# Reading a minibinder's interface, swap by swap

The target is a DUF433 domain-containing protein.

Target sequence: MFDKKCIVMQELLKRIVIDPEVMAGKPVIRGTRITVDLVLELLAAGMSPEEISQDYRISIEDIRAVLLYAARGSHLDFPGLRSSGRSF

Starting minibinder: SREERILLNRLLALARKLLRGLYAIIKKKKRAGNMKAVRKLVSRGKEFVQIYLEFAVQVGLINKEQERKIFEKMAKEVEERAAQ

Co-folded model of the target and the binder:
């Protein structure tokens, strides 16, 4: 049996895509031009996840994906992961 | 597991980093005397923490009892930092 936590996180991370043709290869929410960084800036500016979801027409799950992506990719290193700056 | 504990710590660190931005805005509103905005922003900070921890439960990084304990701690931190 596979670890449900790993499957949920993998499915959530599929919501974040990197395409050189979109926003200069910055990570964005799939199907949009809304960058991970924009969502993080909005949260830091005091917008609630519900306000962001409504204003930018993205789901709460998209915002959760941004948070997961940022936590995993905010450093080049997770202990137990490769130390290089792989694929963004 | 070790990887799960590391991810939890990084998620909590990210949450606190985002909250520091909120505290800067709260400080600005306090200087302007806008205590209605301060109370609203404090409420938003607690709401953010709750949604963030619900995600950690959903993905199995914490259980419901851990969620309750961490929320009490972080919500208190939001109130304390806003009062500074």
């Amino acid at each position: 049996m596979f670890d449900k936590k790993c499957i949920v996180m993998q499915e959530l991370l599929k919501r974040i895509v990197i395409d050189p043709e979109v926003m200069a290869g910055k990570p964005v929410i799939r199907g949009t031009r809304i960058t991970v960084d924009l969502v993080l800036e909005l949260l830091a500016a005091g917008m609630s996840p519900e306000e962001i979801s409504q204003d930018y027409r993205i789901s709460i799950e998209d915002i959760r994906a941004v948070l997961l992506y940022a936590a995993r990719g905010s450093h080049l290193d997770f202990p137990g992961l490769r130390s290089s700056g792989r694929s963004f | 597991s070790r990887e799960e504990r590391i991810l939890l710590n990084r998620l909590l660190a990210l949450a606190r980093k985002l909250l520091r931005g909120l505290y800067a805005i709260i400080k600005k509103k306090k200087r302007a005397g806008n205590m209605k905005a301060v109370r609203k922003l404090v409420s938003r900070g607690k709401e953010f923490v709750q949604i963030y921890l619900e995600f950690a439960v959903q993905v199995g990084l914490i259980n419901k009892e851990q969620e309750r304990k961490i929320f009490e701690k972080m919500a208190k931190e939001v109130e304390e930092r806003a009062a500074q």

All structures and binding outcomes here come from computation, and none has been measured.

## Contacts along both helices

The model says I25Y weakens the interface relative to the working design, the best sequence so far and for now the starting one. On binder helix 1, I25 rests against target A45. Tyrosine may be awkward beside that small patch, but the variant has no reliable pose to check.

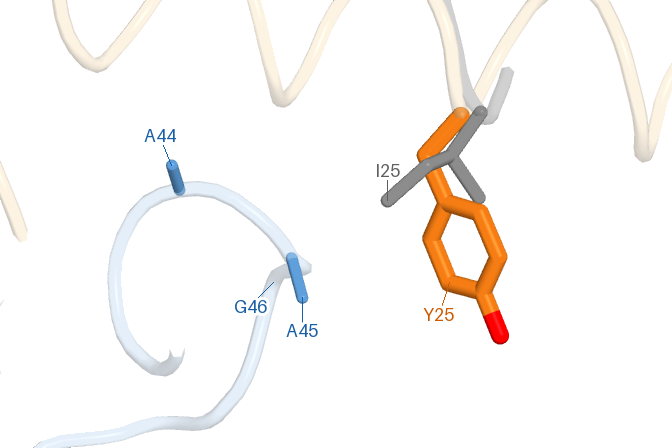
I25Y near target A44, A45 and G46, with the old side chain gray, the new one orange and target residues blue. Throughout, dashed lines are the polar contacts of just the one model drawn; the discussion ignores those that don't recur across predictions.

For L14M with F55Y, the model expects binding to fall. Binder L14 touches target L67, A70 and A71, while F55, on helix 2, meets target L12, R64 and L68. A flexible methionine or an added hydroxyl could disturb these largely nonpolar contacts, though the variant's placement is uncertain and neither swap is isolated.

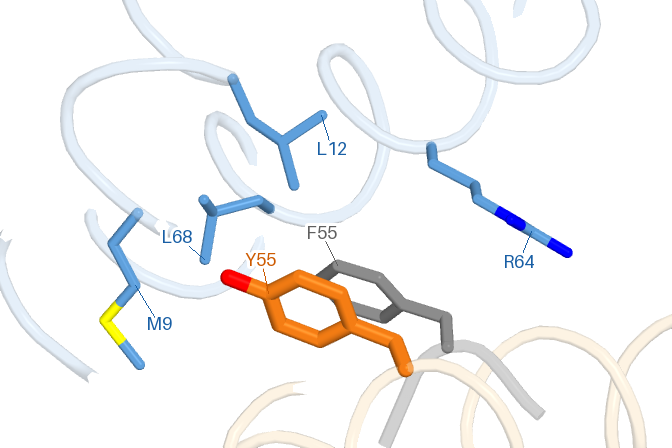
F55Y beside target M9, L12, R64 and L68.

With L7Y and R10T, predicted binding deteriorates. On helix 1, L7 lies against target M9 and L68, and R10 against target A71 and H75. One position gains bulk and the other loses reach and charge, but the model cannot settle where they end up.

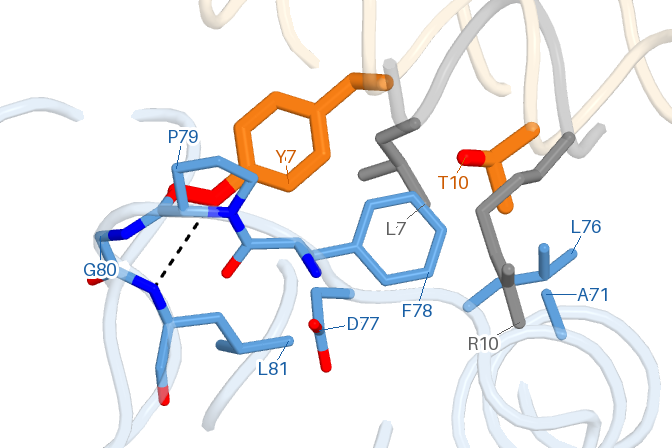
L7Y and R10T with target A71 and the stretch from L76 to L81.

Binding-wise, the variant combining R44M and G60A is predicted to be impaired. R44, on helix 2, hydrogen-bonds to the target's G46 backbone and forms a salt bridge with its E51; binder loop residue G60 only grazes target K5. Methionine can make neither of arginine's polar bonds, a plausible cost, although no dependable pose emerges.

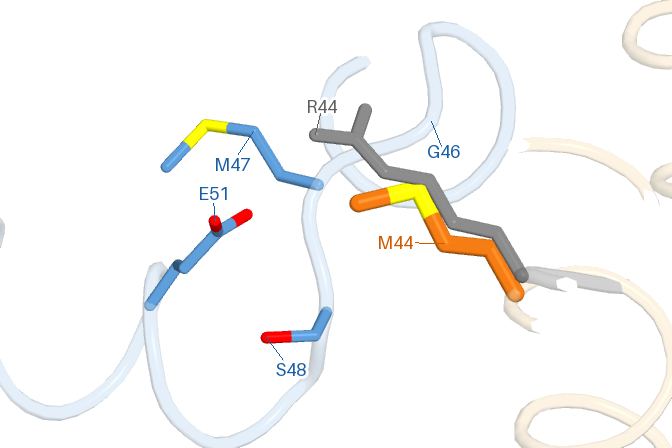
R44M beside target G46, M47, S48 and E51.

## The nonpolar face of the target helices

Introducing L22I raises the binder's predicted affinity. This helix 1 position keeps its backbone hydrogen bond to target A44 and now also packs against A44 and G46. Isoleucine branches closer to the backbone, which may suit these small target residues. The swap enters the working design.

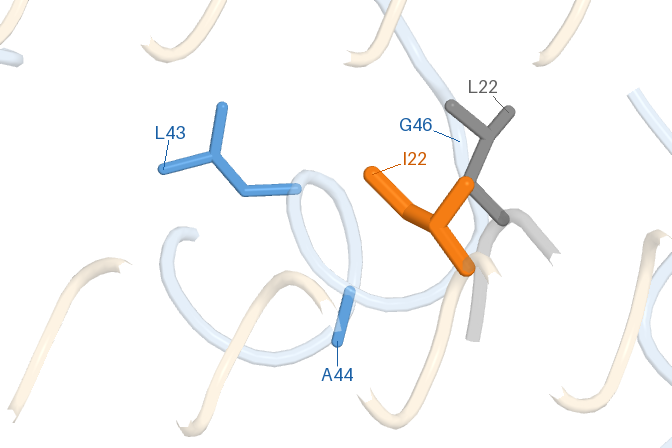
L22I beside target L43, A44 and G46.

With F55V, the binder is expected to hold the target more strongly. The ring contacts target L12, R64 and L68, whereas valine meets R64 and L67. Binder I51 now reaches those same two residues and Q58 hydrogen-bonds to target E61, although binder L14 loses target A71. A smaller side chain seems to let helix 2 settle better, and V55 stays.

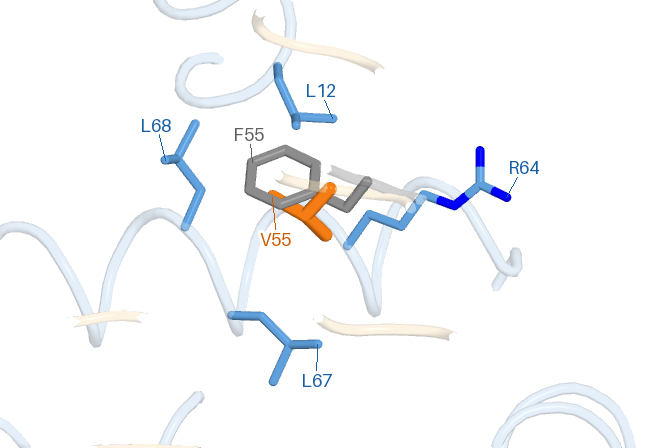
F55V among target L12, R64, L67 and L68.

According to the model, L7V weakens the interface. Binder L7 by now spans target M9, L68, A71 and R72, while valine only brushes L68 and A71. It is probably too short, and a new contact between binder L61 and target M9 does not compensate. L7 remains.

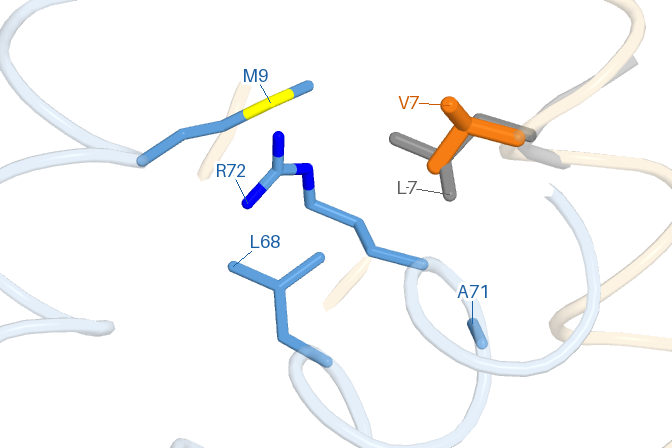
L7V facing target M9, L68, A71 and R72.

For F48L with I51L, the model expects binding to rise sharply. On helix 2, position 48 keeps its contact with target L43. Position 51 keeps target P49 and L67 but trades R64 for L43. Two leucines may fit around target L43 more snugly, though the credit cannot be divided. Both join the working design.

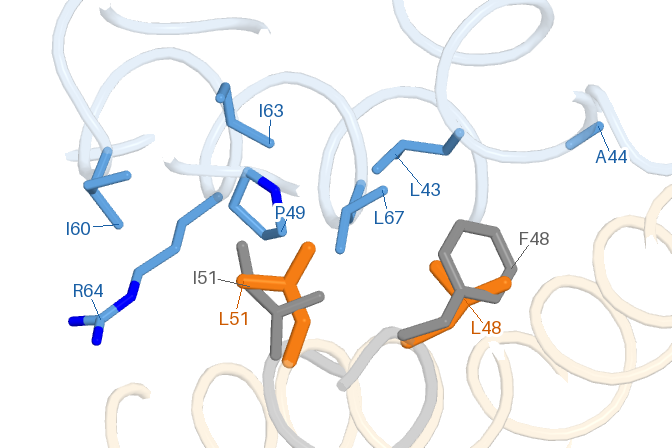
F48L and I51L with target L43, P49, R64 and L67.

Predicted binding deteriorates with L51E. Glutamate keeps target P49 and forms a salt bridge with target R64, which also gains a hydrogen bond from binder Q58. But leucine's contacts with target L43 and L67 disappear, suggesting that nonpolar packing is worth more here than a charge pair. L51 is retained.

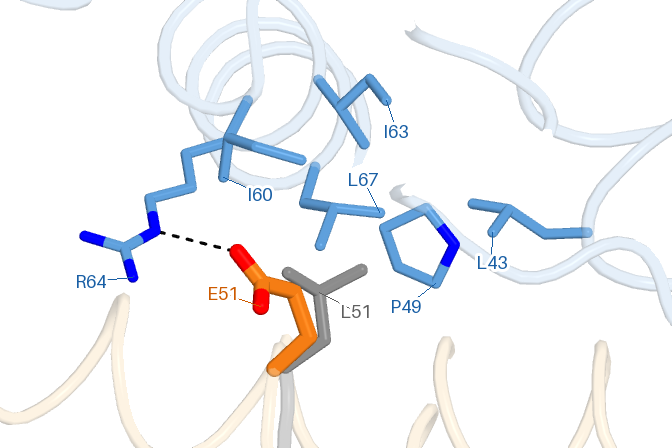
L51E among target L43, P49, R64 and L67.

## Around the edges of the interface

Binding of the R10Y and R44L variant is predicted to be severely impaired. In the working design, R10 hydrogen-bonds to the target's A71 backbone, while R44 bonds to target G46 and E51 and leans on S48. Leucine cannot replace those polar links at 44, but with two changes and no trustworthy pose the cause stays open. Both arginines remain.

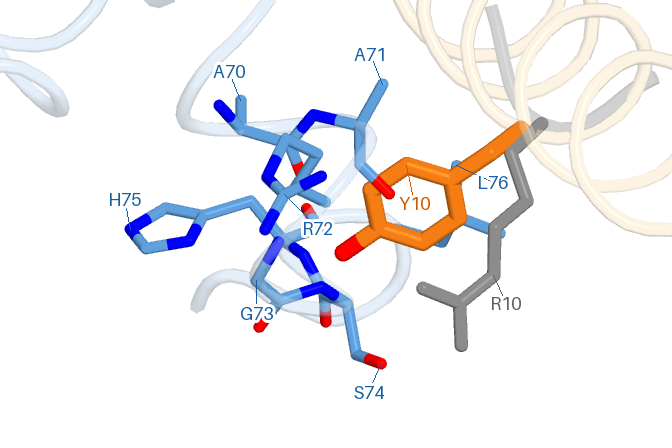
R10Y, laid onto the earlier design's pose, near target A71, R72, S74 and H75.

Introducing I25R leaves predicted affinity about where it is. Arginine preserves the packing against target A45, presumably through its hydrocarbon stem, and adds a hydrogen bond to that residue's backbone. The extra bond brings no clear benefit, so the working design keeps I25.

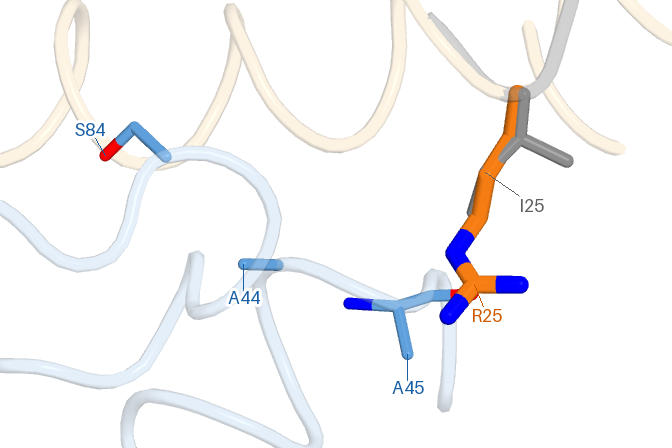
I25R near target A44, A45 and S84.

Given G21L and Y52V together, the binder is expected to bind more strongly. On helix 1, G21 scarcely reaches target A44, whereas leucine packs against both A44 and L81. On helix 2, valine maintains tyrosine's contact with target L67.

Nearby, binder L14 trades target F78 for L67, binder V55 gains target L68, and binder L18 loses target L43 and A44. Filling the space beside the glycine is an appealing explanation, but neither swap is tested alone. Both are carried forward.

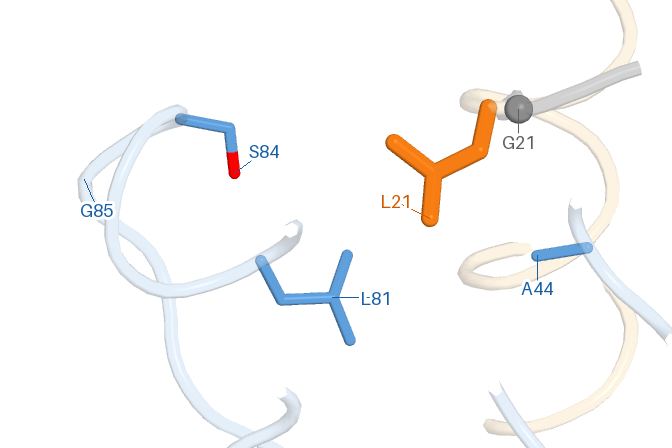
G21L near target A44, L81, S84 and G85.

The model says Q58M leaves the interface about as strong. Q58, on helix 2, hydrogen-bonds to target E61 and R64; methionine instead packs against target V8 and R64. The polar and nonpolar options appear to balance, and Q58 stays.

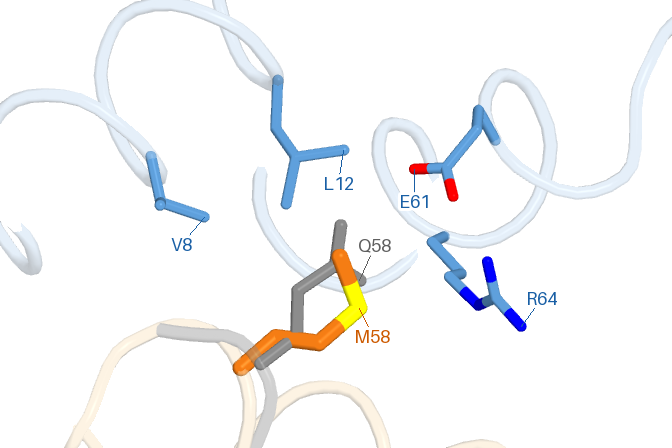
Q58M among target V8, L12, E61 and R64.

For R10W with L21F, the model expects binding to hold. Tryptophan gives up arginine's hydrogen bond, now to the target's R72 backbone, and lies against target A71, R72 and S74. Phenylalanine keeps target A44 and exchanges L81 for F78, while binder I22 regains target G46. The rings seem to offer alternative contacts of similar worth, and neither is adopted.

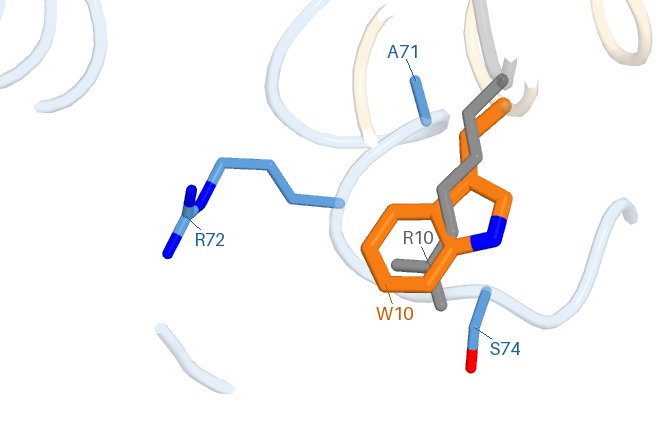
R10W beside target A71, R72 and S74.

## Along the target helix from R64 to R72

With L14E, computed binding holds steady. Leucine's contact with target L67 gives way to glutamate's with A70 and A71. Binder L18 regains target L43, while binder V55 loses target L67. The shift may let the charge stay exposed to water. The working design keeps L14.

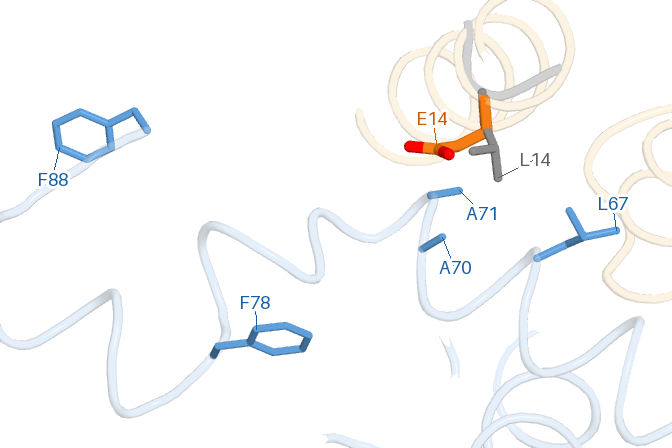
L14E near target L67, A70, A71, F78 and F88.

In predicted binding, the R10E and L11V variant is essentially unchanged. Glutamate loses the backbone hydrogen bond and only skims target A71 and R72. Valine, next along helix 1, still touches target A71, as binder L14 now does too. The pair is not kept, but it suggests that R10's bond is dispensable.

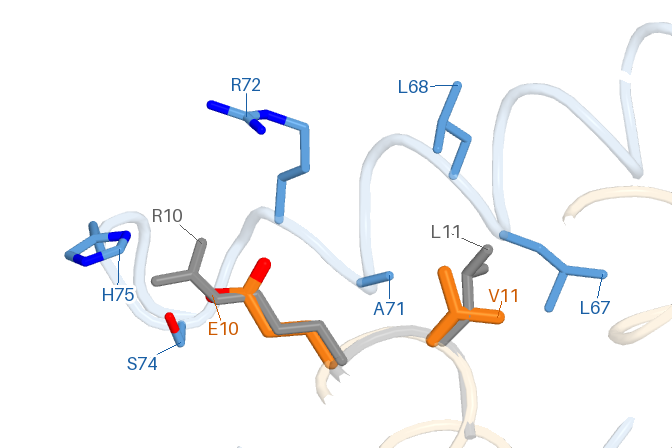
R10E and L11V facing target L68, A71, R72 and S74.

Introducing V55Q lowers modelled affinity. Valine sits against target R64, L67 and L68, and glutamine retains only R64. A polar amide is probably a poor partner for the two target leucines, so V55 stays.

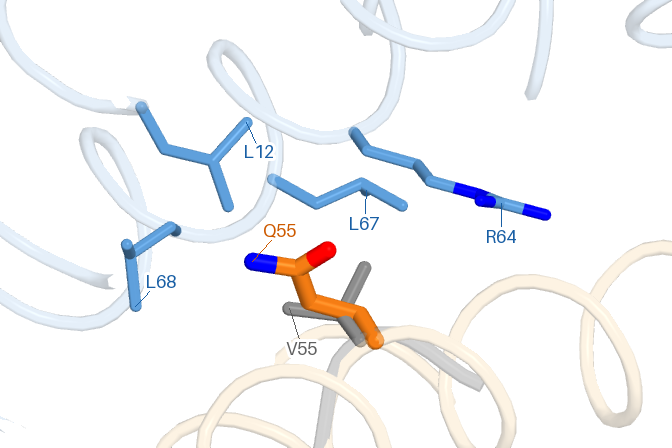
V55Q among target L12, R64, L67 and L68.

## Around target L43 and the neighboring loop

With L18F and R44D, the binder is expected to bind less strongly. On helix 1, phenylalanine keeps target L40 and F78 and adds L43 and A44, while binder L21 and I22 both lose target A44. Aspartate still touches target S48, but drops the bond to G46 and puts a negative charge near target E51.

Binder K40 pairs with that glutamate instead, and binder I22 and L41 pick up target G46. Charge repulsion, crowding by the ring or both could explain the decline, and the pair is set aside.

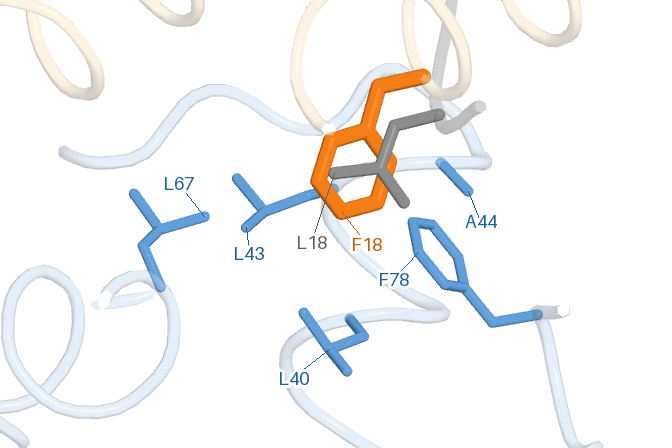
L18F among target L40, L43, A44, L67 and F78.

The model says L51I leaves the interface intact. Leucine at this stage contacts target P49 and L67; isoleucine keeps both and adds I63 and R64. The added contacts bring no clear advantage, suggesting that either nonpolar shape fits. L51 stays.

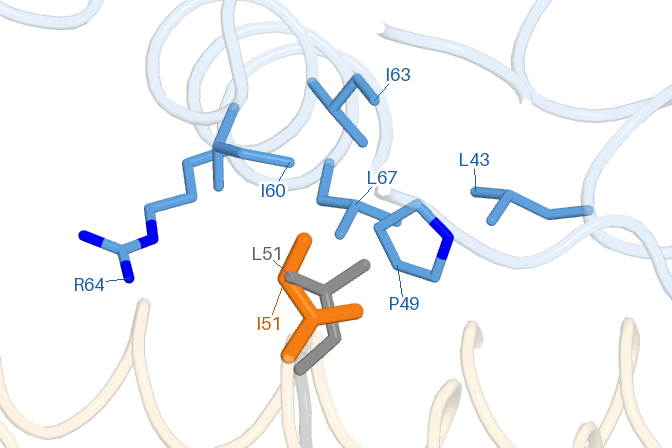
L51I among target P49, I63, R64 and L67.

## What this target wants from a binder

The best design overall carries G21L, L22I, F48L, I51L, Y52V and F55V, and is predicted to bind far better than the start, with a confidently modelled interface.

Final sequence: SREERILLNRLLALARKLLRLIYAIIKKKKRAGNMKAVRKLVSRGKELVQLVLEVAVQVGLINKEQERKIFEKMAKEVEERAAQ

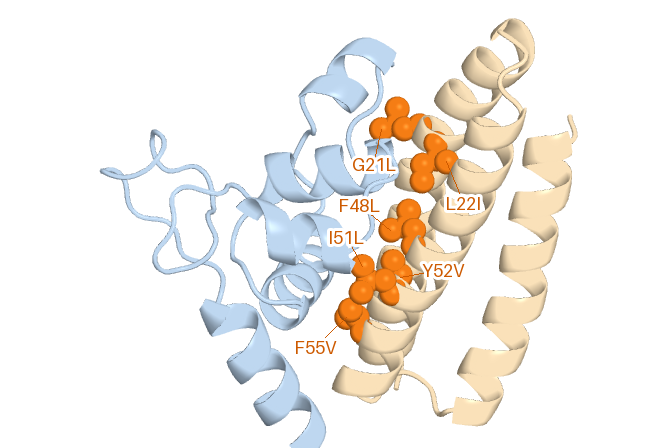
The final complex, with the target pale blue, the binder pale orange and side chains that differ from the start as orange spheres.

The predictions favor a binder face built from aliphatic side chains of the right reach. On helix 1, that means leucine at 7 for target M9 and L68, leucine at 18 for target L40 and F78, and L21, I22 and I25 over target A44 and A45. On helix 2, it means leucine at 48, leucine or isoleucine at 51, and valines at 52 and 55, covering target L43, P49, L67 and L68. The evidence for binder positions 18, 21, 48 and 52 comes only from paired swaps.

Among polar contacts, the predictions favor keeping binder R44 against target G46 and E51. Every variant replacing it fares worse, though each includes a second swap. Binder positions 10, 14 and 58 appear more forgiving.

They argue against shortening binder L7 to valine, placing tyrosine at 25, putting glutamate at 51, or using phenylalanine or glutamine at 55. On this surface, a new polar bond seems a poor trade for well-fitted nonpolar packing.